The binder covered a face of the Clostridium tyrosine recombinase XerD where several helices and their connecting loops present a mix of basic and nonpolar side chains. It lay against this surface mainly through its first and third helices.

Target sequence: MRPASIKTYEDVVYHIWYKFYNKEGLIKDITKDLFDNFIMFLKQKMNEKDSSIQSNIKKMRTILYYFMKLGYLEKFKIDNIKVDKDSIETYTDEELKILLEKPNLERCTFVQYRNWCIINFLLATGARISSIINIKIEDLDFENDLVTYRHTKNRKKHIVPISKSLREILIEYLQYRQSAEKSDYLFVTAFGDKCGRINLVASINDYNRKRGVMRTGVHKFRHTFAKKWVMSGGNIFKLQKILQHSTMEMVKNYVNIFNSD

Starting 89-residue minibinder: MEEDEIYTEFEARYLEAEDEFDDAVEDYENGNPDSKKKFKKLKKKVRDLIKELKVFAKYAKETGSPFYIEAKSIVKFLKVILKVIKKLL

The predicted pose of the binder on its target:
């Protein structure tokens, strides 16, 4: 066994296993049930991805099987959990359920409500945050269920469909939008001003963390949209247009990653 | 908190670089002579961002931070951007 391999096993025992199992605990008391609880511990308290959990399970399995061979504990079978290789981070359905729970309109701040609306918009359309910042109320066409995205200069406008559920959310949002007289922009600050990129990203990430989704990222909403599109068999050329990517190379990244297994 | 602010700043810089990249590619395809200058400037910006983000990701991994996976994912997208810039230059 190479020195780096030995260090890896030491790291699992010292930094992970002993956080779960008391150092004074007896080896003979390690059962299948205890090991199943260790797996749950890795998932829930260590916040590890399935690939890291599988690696830690494999290493502990090697150690425990050796002790079983020596007779230090009763033999039992340890199976690896199945690992999905996913190098693009998206929100899980469970995380989305938490993030998409509508705030209590009687008790929430405007910013909380606005961020909920923006998250619905991002997930429904795959929009860029820069597009969100620049949407004006006149860019919404509720008669044809379309939104037009603006760009900073003489670029061509992008028109994308609005789902029925997003339409209903936007109509409600327009009733609660601050300072209808002050700004033509759809999504505004609490003072009715155009949103800035850095502040909006920070606001949405704070919203996610306050709801307990600690692995937050505004870019992950767009990735989640792309994953759902690809997994549903959606047209890849249409996806490129919706995501406003100038090259197919960027879209191929989603296709190769989400379809590789 | 401090890691959250650092991560958020990296994410904002990535989103800006992605916008700038797609703008520059459109200019290139339309024959705009400024596109090569934009790519050279963006190439440096993306290289610096990748370098800095890799340092952050290494620190985040060593400390058990929830951001190390997301940082690695952003580096992957930045590397795709860099690859295309080099091809078009």
């Amino acid at each position: 066994m190479r020195p780096a391999s030995i260090k890896t096993y030491e790291d699992v025992v010292y930094h992970i296993w002993y956080k779960f199992y008391n150092k004074e605990g007896l080896i003979k008391d390690i059962t299948k049930d205890l090991f199943d609880n260790f797996i749950m511990f890795l998932k829930q308290k260590m916040n590890e991805k399935d690939s890291s959990i599988q690696s830690n399970i494999k290493k502990m399995r090697t150690i425990l099987y050796y002790f079983m061979k020596l007779g230090y504990l009763e033999k039992f079978k340890i199976d690896n959990i199945k690992v999905d290789k996913d190098s693009i981070e998206t929100y899980t359905d469970e995380e989305l359920k938490i993030l998409l729970e509508k705030p209590n309109l009687e008790r929430c701040t405007f910013v909380q409500y606005r961020n909920w609306c923006i998250i619905n918009f991002l997930l429904a359309t795959g929009a860029r945050i820069s597009s969100i910042i620049n949407i004006k109320i006149e860019d919404l066409d509720f008669e044809n269920d379309l939104v037009t995205y603006r760009h900073t200069k003489n670029r061509k406008k992008h028109i994308v469909p609005i789902s029925k559920s997003l339409r209903e959310i936007l109509i409600e949002y327009l009733q609660y939008r601050q300072s209808a007289e002050k700004s033509d922009y759809l999504f505004v600050t609490a003072f009715g001003d155009k949103c800035g990129r850095i502040n909006l990203v920070a606001s949405i990430n704070d919203y996610n963390r306050k709801r307990g989704v600690m692995r937050t990222g505004v870019h992950k909403f767009r990735h989640t949209f792309a994953k759902k599109w690809v997994m549903s068999g959606g047209n890849i050329f249409k996806l490129q247009k919706i995501l406003q990517h100038s090259t197919m190379e960027m879209v191929k990244n989603y296709v190769n990653i989400f379809n590789s297994d | 908190m401090e890691e959250d602010e650092i991560y958020t700043e990296f994410e904002a810089r990535y989103l800006e670089a992605e916008d700038e990249f797609d703008d520059a590619v459109e200019d290139y395809e339309n024959g705009n002579p400024d596109s090569k200058k934009k790519f050279k400037k963006l190439k440096k910006k993306v290289r610096d961002l990748i370098k800095e983000l890799k340092v952050f990701a290494k620190y985040a991994k060593e400390t058990g931070s929830p951001f190390y996976i997301e940082a690695k994912s952003i580096v992957k997208f930045l590397k795709v951007i860099l690859k295309v810039i080099k091809k078009l230059l």

All structures were modelled, and every effect on binding was a computational judgment of the modelled interface, not a measurement. Each variant was made from the best design so far, called the reference, and compared with it. All substitutions were in the binder.

Introducing p.Leu15Ala into helix 1 sharply decreased the predicted affinity. Leu15 had only grazed the target's Ile129, Arg197, Val201 and His219, yet with alanine the binder could no longer be placed reliably on XerD. The leucine probably filled space between these residues that a methyl group could not, so its light contacts understated its importance.

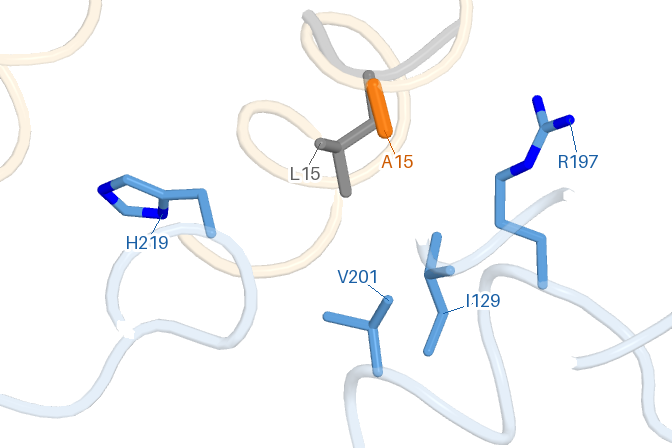
The p.Leu15Ala site beside target Ile129, Arg197, Val201 and His219, with the old side chain in gray, the new one in orange and target residues in blue. These views use one predicted model apiece and draw its polar contacts as dashes; some don't hold up in repeat predictions, and the text doesn't count them.

The computational read on p.Glu26Asp, further along helix 1, was probably no real difference in affinity. Glu26 had no consistent partner on the target, and the shorter aspartate merely brushed target Ser246. Binder Lys76 picked up a contact with target Asp86, but the reference stood.

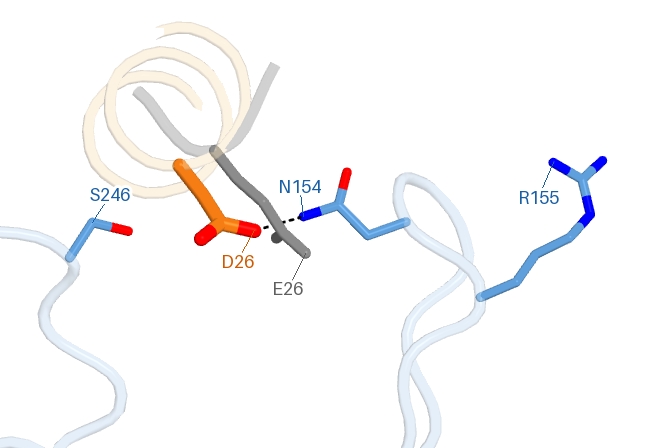
The p.Glu26Asp site with target Asn154, Arg155 and Ser246.

Against the target, the p.Glu26Leu variant was predicted to perform on par with the reference. Leucine rested against target Arg155, where the glutamate had made no lasting contact. Since neither shortening the acid nor removing its charge mattered, position 26 appeared to be a tolerant one at the rim. Glu26 was retained.

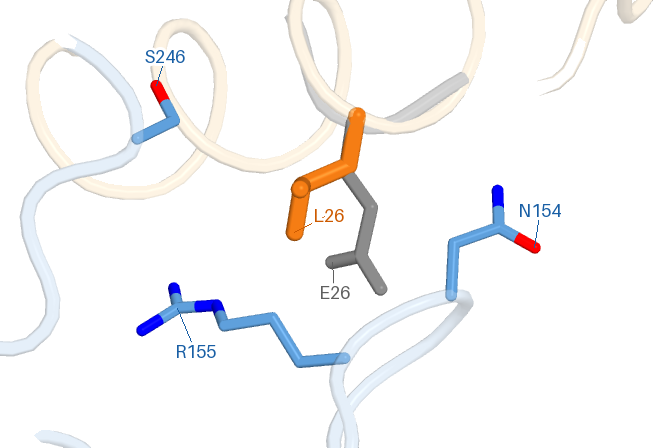
The p.Glu26Leu site with target Asn154, Arg155 and Ser246.

In comparison to the reference, the binder carrying p.Glu18Asn in helix 1 showed a large loss of predicted affinity. Glu18 had lain against target His245, whereas the shorter, neutral asparagine held no contact. Binder Asp22 gained packing on target Arg128 but lost its hydrogen bonds to His245 and the Ser246 backbone, and binder Ile81 left target Met250. The long acid seemed to help seat its neighbours against this loop.

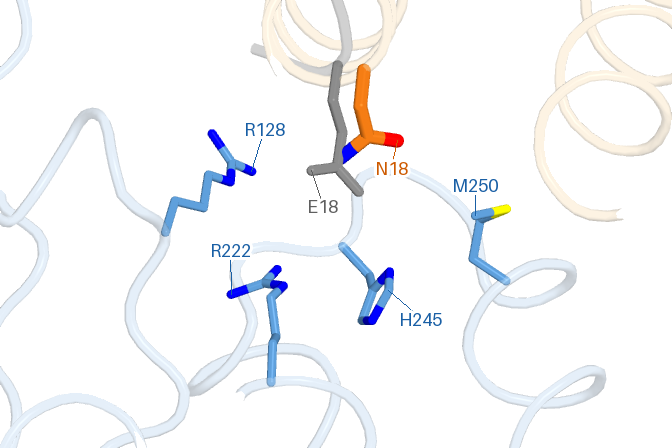
The p.Glu18Asn site with target Arg128, Arg222, His245 and Met250.

The p.Ile69Phe variant, altered in helix 3, gained affinity in the prediction. Both isoleucine and phenylalanine packed against target Glu89 and Arg215, so a change of partners did not explain it. A broad, flat ring may have covered the aliphatic stems of those charged side chains more fully. This variant became the reference.

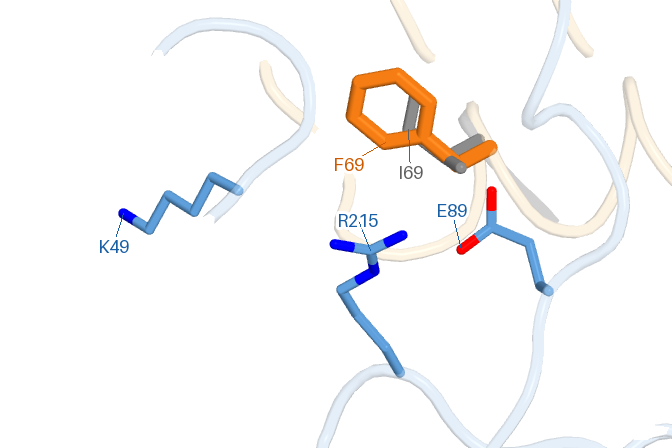
The p.Ile69Phe site with target Lys49, Glu89 and Arg215.

As modelled, p.Glu11Asp in helix 1 made the binder bind the target better. Aspartate kept the glutamate's hydrogen bonds to target Asn205 and His219 and to the backbone of Val218 and His219, giving up only the packing against His219. Nearby, binder Tyr7, Ala12 and Leu15 settled onto target Gly217, Val201 and Val218, respectively, while binder Asp23 and Glu26 lost salt bridges to target Arg155.

Backbone amides are good partners for a carboxylate, and reaching them with a shorter side chain plausibly drew this part of the helix closer. Asp11 was carried forward with Phe69.

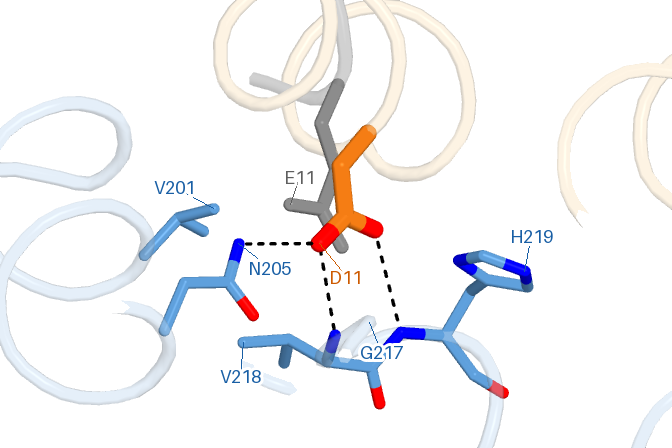
The p.Glu11Asp site with target Val201, Asn205, Gly217, Val218 and His219.

Introducing p.Lys76Phe into helix 3 greatly decreased the computed affinity. Lys76 had formed a salt bridge with target Asp86 and packed on Ile88, Asn253 and Ile257. Phenylalanine kept that packing and touched Ser87, but lost Asp86. Elsewhere, binder Asp22 lost packing on target His245 and its hydrogen bond to the Ser246 backbone, and binder Glu70 came off target Glu89. New polar contacts from binder Ser73 and Lys83 did not compensate. In this background, the ring may have shifted the binder's overall seating.

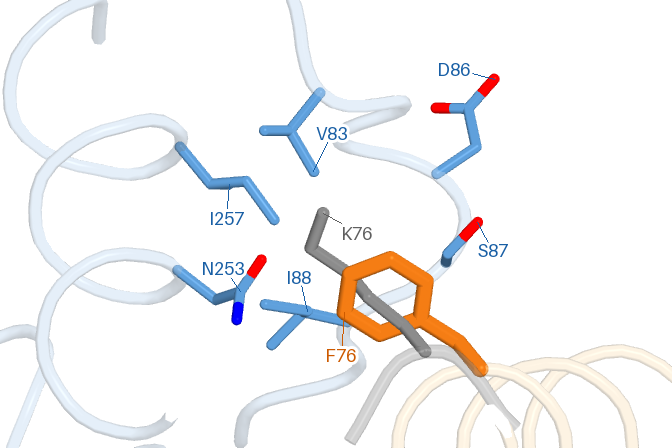
The p.Lys76Phe site with target Asp86, Ser87, Ile88, Asn253 and Ile257.

The read on p.Val80Met, a turn further along helix 3, was a probable loss in predicted affinity. Valine had sat on target Glu249 and Met250, while the longer methionine reached instead to Asn253 and Ile257. Binder Lys76 traded its salt bridge with target Asp86 for a backbone hydrogen bond, and binder Asp22 lost its packing on target Arg128 and its bond to the Ser246 backbone. A compact side chain seemed to fit this spot better, and Val80 stayed.

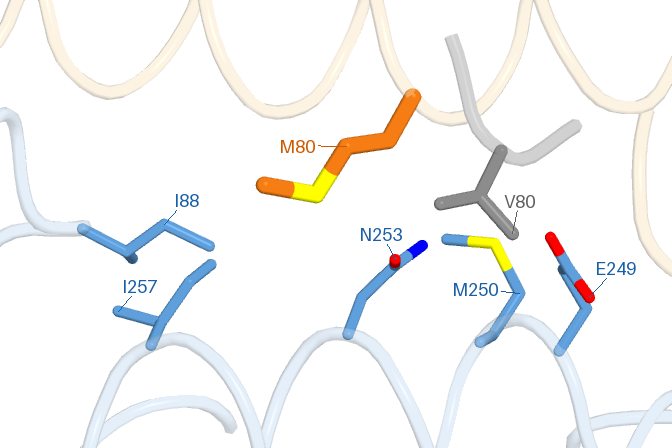
The p.Val80Met site with target Glu249, Met250, Asn253 and Ile257.

Against the target, the variant combining p.Asp23Glu, p.Glu26Gln and p.Val80Met was predicted to perform far worse than the reference. Position 23 went from skimming target His151 to skimming Lys153 and Arg155. Gln26 lay on Arg155, replacing a salt bridge that Glu26 made with Lys156 in this reference. Met80 touched target Met250 and Asn253 but again missed Glu249. Binder Tyr7 also lost packing on target Thr216 and Gly217, as did binder Glu16 on Arg197. Methionine had been unfavorable alone, but the larger drop could not be assigned to any one substitution.

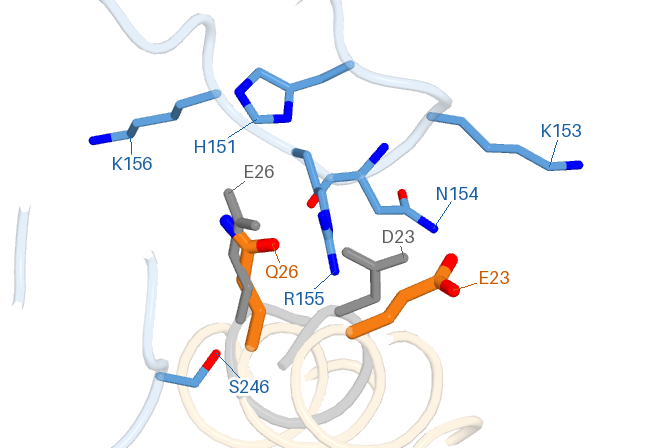
The p.Glu26Gln and p.Asp23Glu sites with target His151, Lys153, Arg155 and Lys156.

Compared with the reference, the binder carrying p.Lys72Arg in helix 3 showed essentially no change in predicted affinity. Lysine had no stable target contact, and arginine reached target Lys85, a like-charged partner with little to offer. The salt bridge from binder Lys76 to target Asp86 disappeared without evident cost, suggesting that it was not essential. Lys72 was kept.

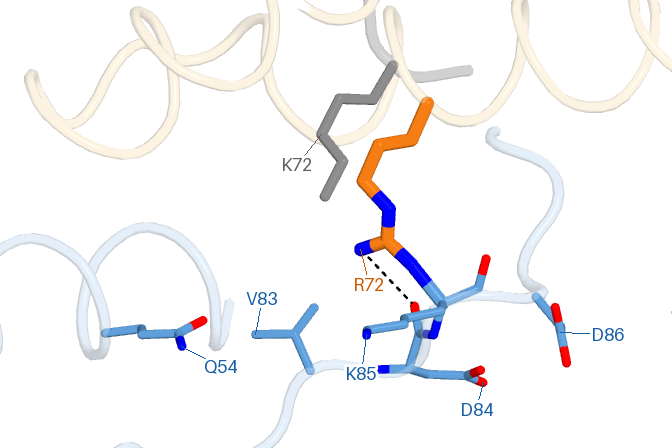
The p.Lys72Arg site with target Val83, Asp84, Lys85 and Asp86.

The variant with p.Ala12Val, p.Pro66Tyr and p.Lys76Phe gained predicted affinity. In helix 1, Val12 offered more nonpolar bulk to the same target residues as alanine, Ile198 and Val201. In the loop before helix 3, Tyr66 took over the proline's contact with target Met214. Phe76 again lost target Asp86 while packing on Ile88, Asn253 and Ile257. Binder Glu18 gained a hydrogen bond to target His245 and binder Asp23 a salt bridge with Arg155, although binder Leu15 left Ile129 and Phe77 left Asn253.

Phe76 had been strongly unfavorable alone, so its effect apparently depended on context, or the other substitutions outweighed it. None could be credited individually, and all three entered the new reference.

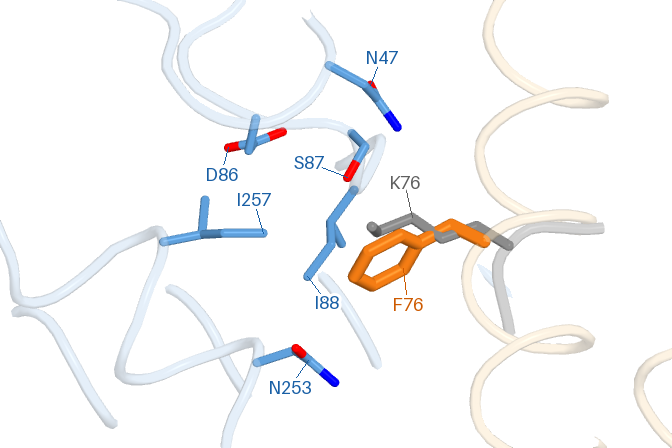
The p.Lys76Phe site in the combined variant, with target Asp86, Ile88, Asn253 and Ile257.

By the prediction, p.Leu88Met made the binder bind no differently. Neither side chain engaged the target from this position at the end of helix 3, so the conservative swap had little to act on. Leu88 remained.

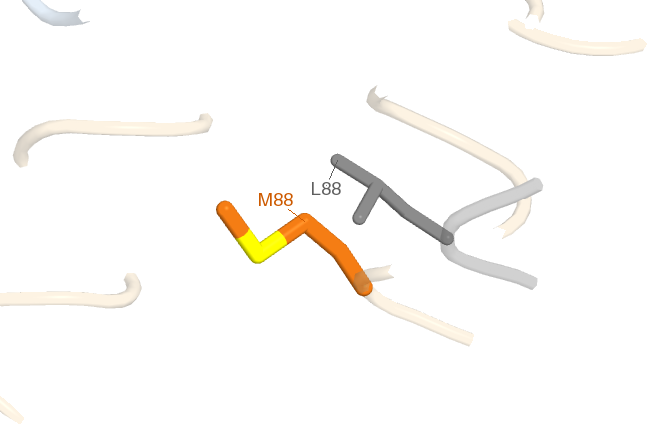
The p.Leu88Met site, with no target residue near enough to be drawn.

Introducing p.Ser73Asn into helix 3 caused a steep fall in modelled affinity. Like serine, asparagine packed on target Glu89 and hydrogen-bonded to its backbone, so the local contacts gave no explanation. The losses lay in helix 1, where binder Thr8 lost its hydrogen bond to target Asn205, and binder Glu18 its salt bridge with Arg222 and hydrogen bond to His245. Although binder Leu15 regained target Ile129, the bulkier amide may have nudged the binder out of register.

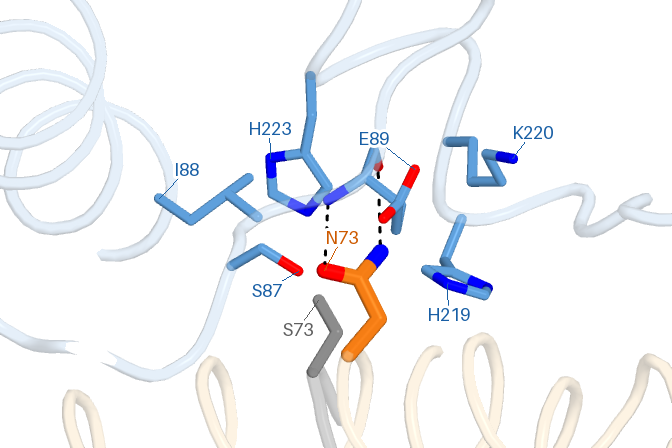
The p.Ser73Asn site with target Ile88, Glu89, His219, Lys220 and His223.

The read on p.Glu18Thr was a large loss in predicted affinity. In this reference, Glu18 formed a salt bridge with target Arg222 and both packed against and hydrogen-bonded to His245. Threonine held neither partner. Binder Asp22 also lost target His245 and binder Val80 lost Glu249, against gains for binder Glu16 on Arg197 and Phe77 on Met250. Together with the asparagine result, this pointed to a need for glutamate's reach, its charge or both.

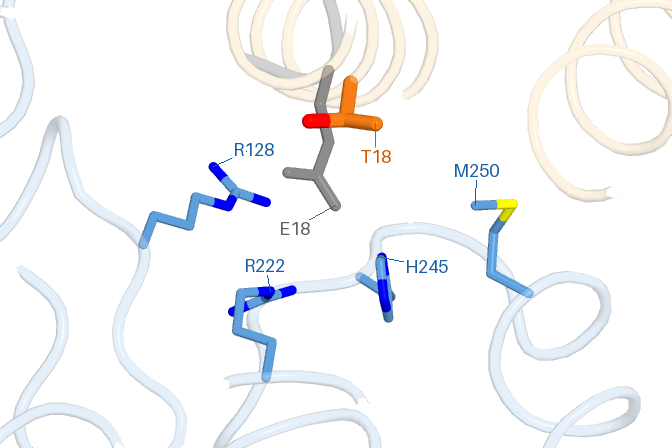
The p.Glu18Thr site with target Arg128, Arg222, His245 and Met250.

Against the target, the variant carrying p.Thr8Asp, p.Glu16Asp and p.Glu26Gln, all in helix 1, was predicted to perform far worse than the reference. Thr8 had packed on target Val201 and Ala202 and hydrogen-bonded to Asn205, while Glu16 and Glu26 had rested on target Arg197 and Arg155, respectively. No dependable binding arrangement emerged for the variant. Placing a charge against the nonpolar Val201 and Ala202 was a plausible cause, but the substitutions were not separated.

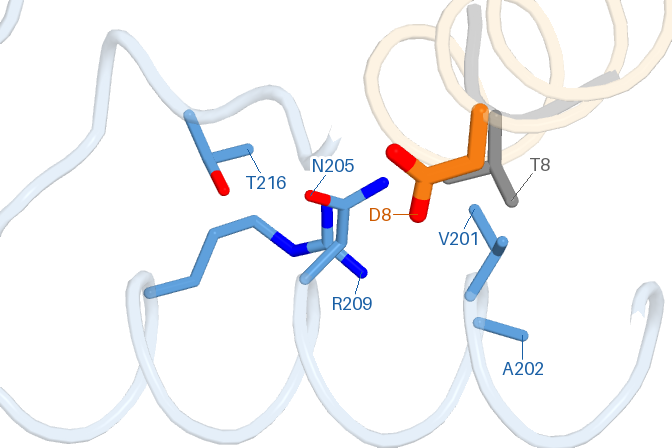
The p.Thr8Asp site, with the variant laid onto the earlier design's pose, beside target Val201, Ala202, Asn205 and Arg209.

The best design overall carried p.Glu11Asp, p.Ala12Val, p.Pro66Tyr, p.Ile69Phe and p.Lys76Phe. It was predicted to bind far better than the starting design, through a confidently modelled interface.

Final sequence: MEEDEIYTEFDVRYLEAEDEFDDAVEDYENGNPDSKKKFKKLKKKVRDLIKELKVFAKYAKETGSYFYFEAKSIVFFLKVILKVIKKLL

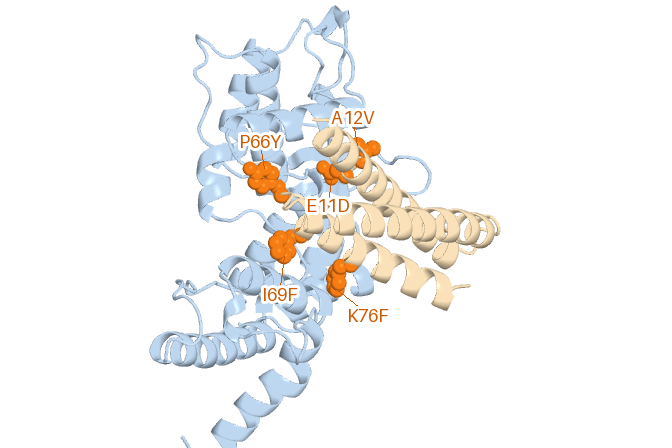
The whole final complex, with the target in pale blue, the binder in pale orange and the side chains that differ from the start as orange spheres.

On binder helix 1, the predictions favored a short acid at position 11 for target Asn205 and the Val218–His219 backbone, leucine's bulk at 15, and glutamate at 18 for target Arg222 and His245. Binder Asp19 and Asp22, never varied, supplied further acids for target Arg128 and Arg197, while Thr8 and Val12 covered the patch around target Val201. On helix 3, the predictions favored an aromatic ring at 69 against target Glu89 and Arg215, a small serine at 73, and a compact valine at 80 against target Glu249 and Met250. Val12, Tyr66 and Phe76 were supported only as a set, and binder positions 26, 72 and 88 tolerated the single substitutions tried.

The changes to avoid, by these predictions, were trimming position 15 to alanine, putting a shorter neutral residue at 18, enlarging 73 or 80, adding Phe76 alone and, less certainly, placing a charge at 8.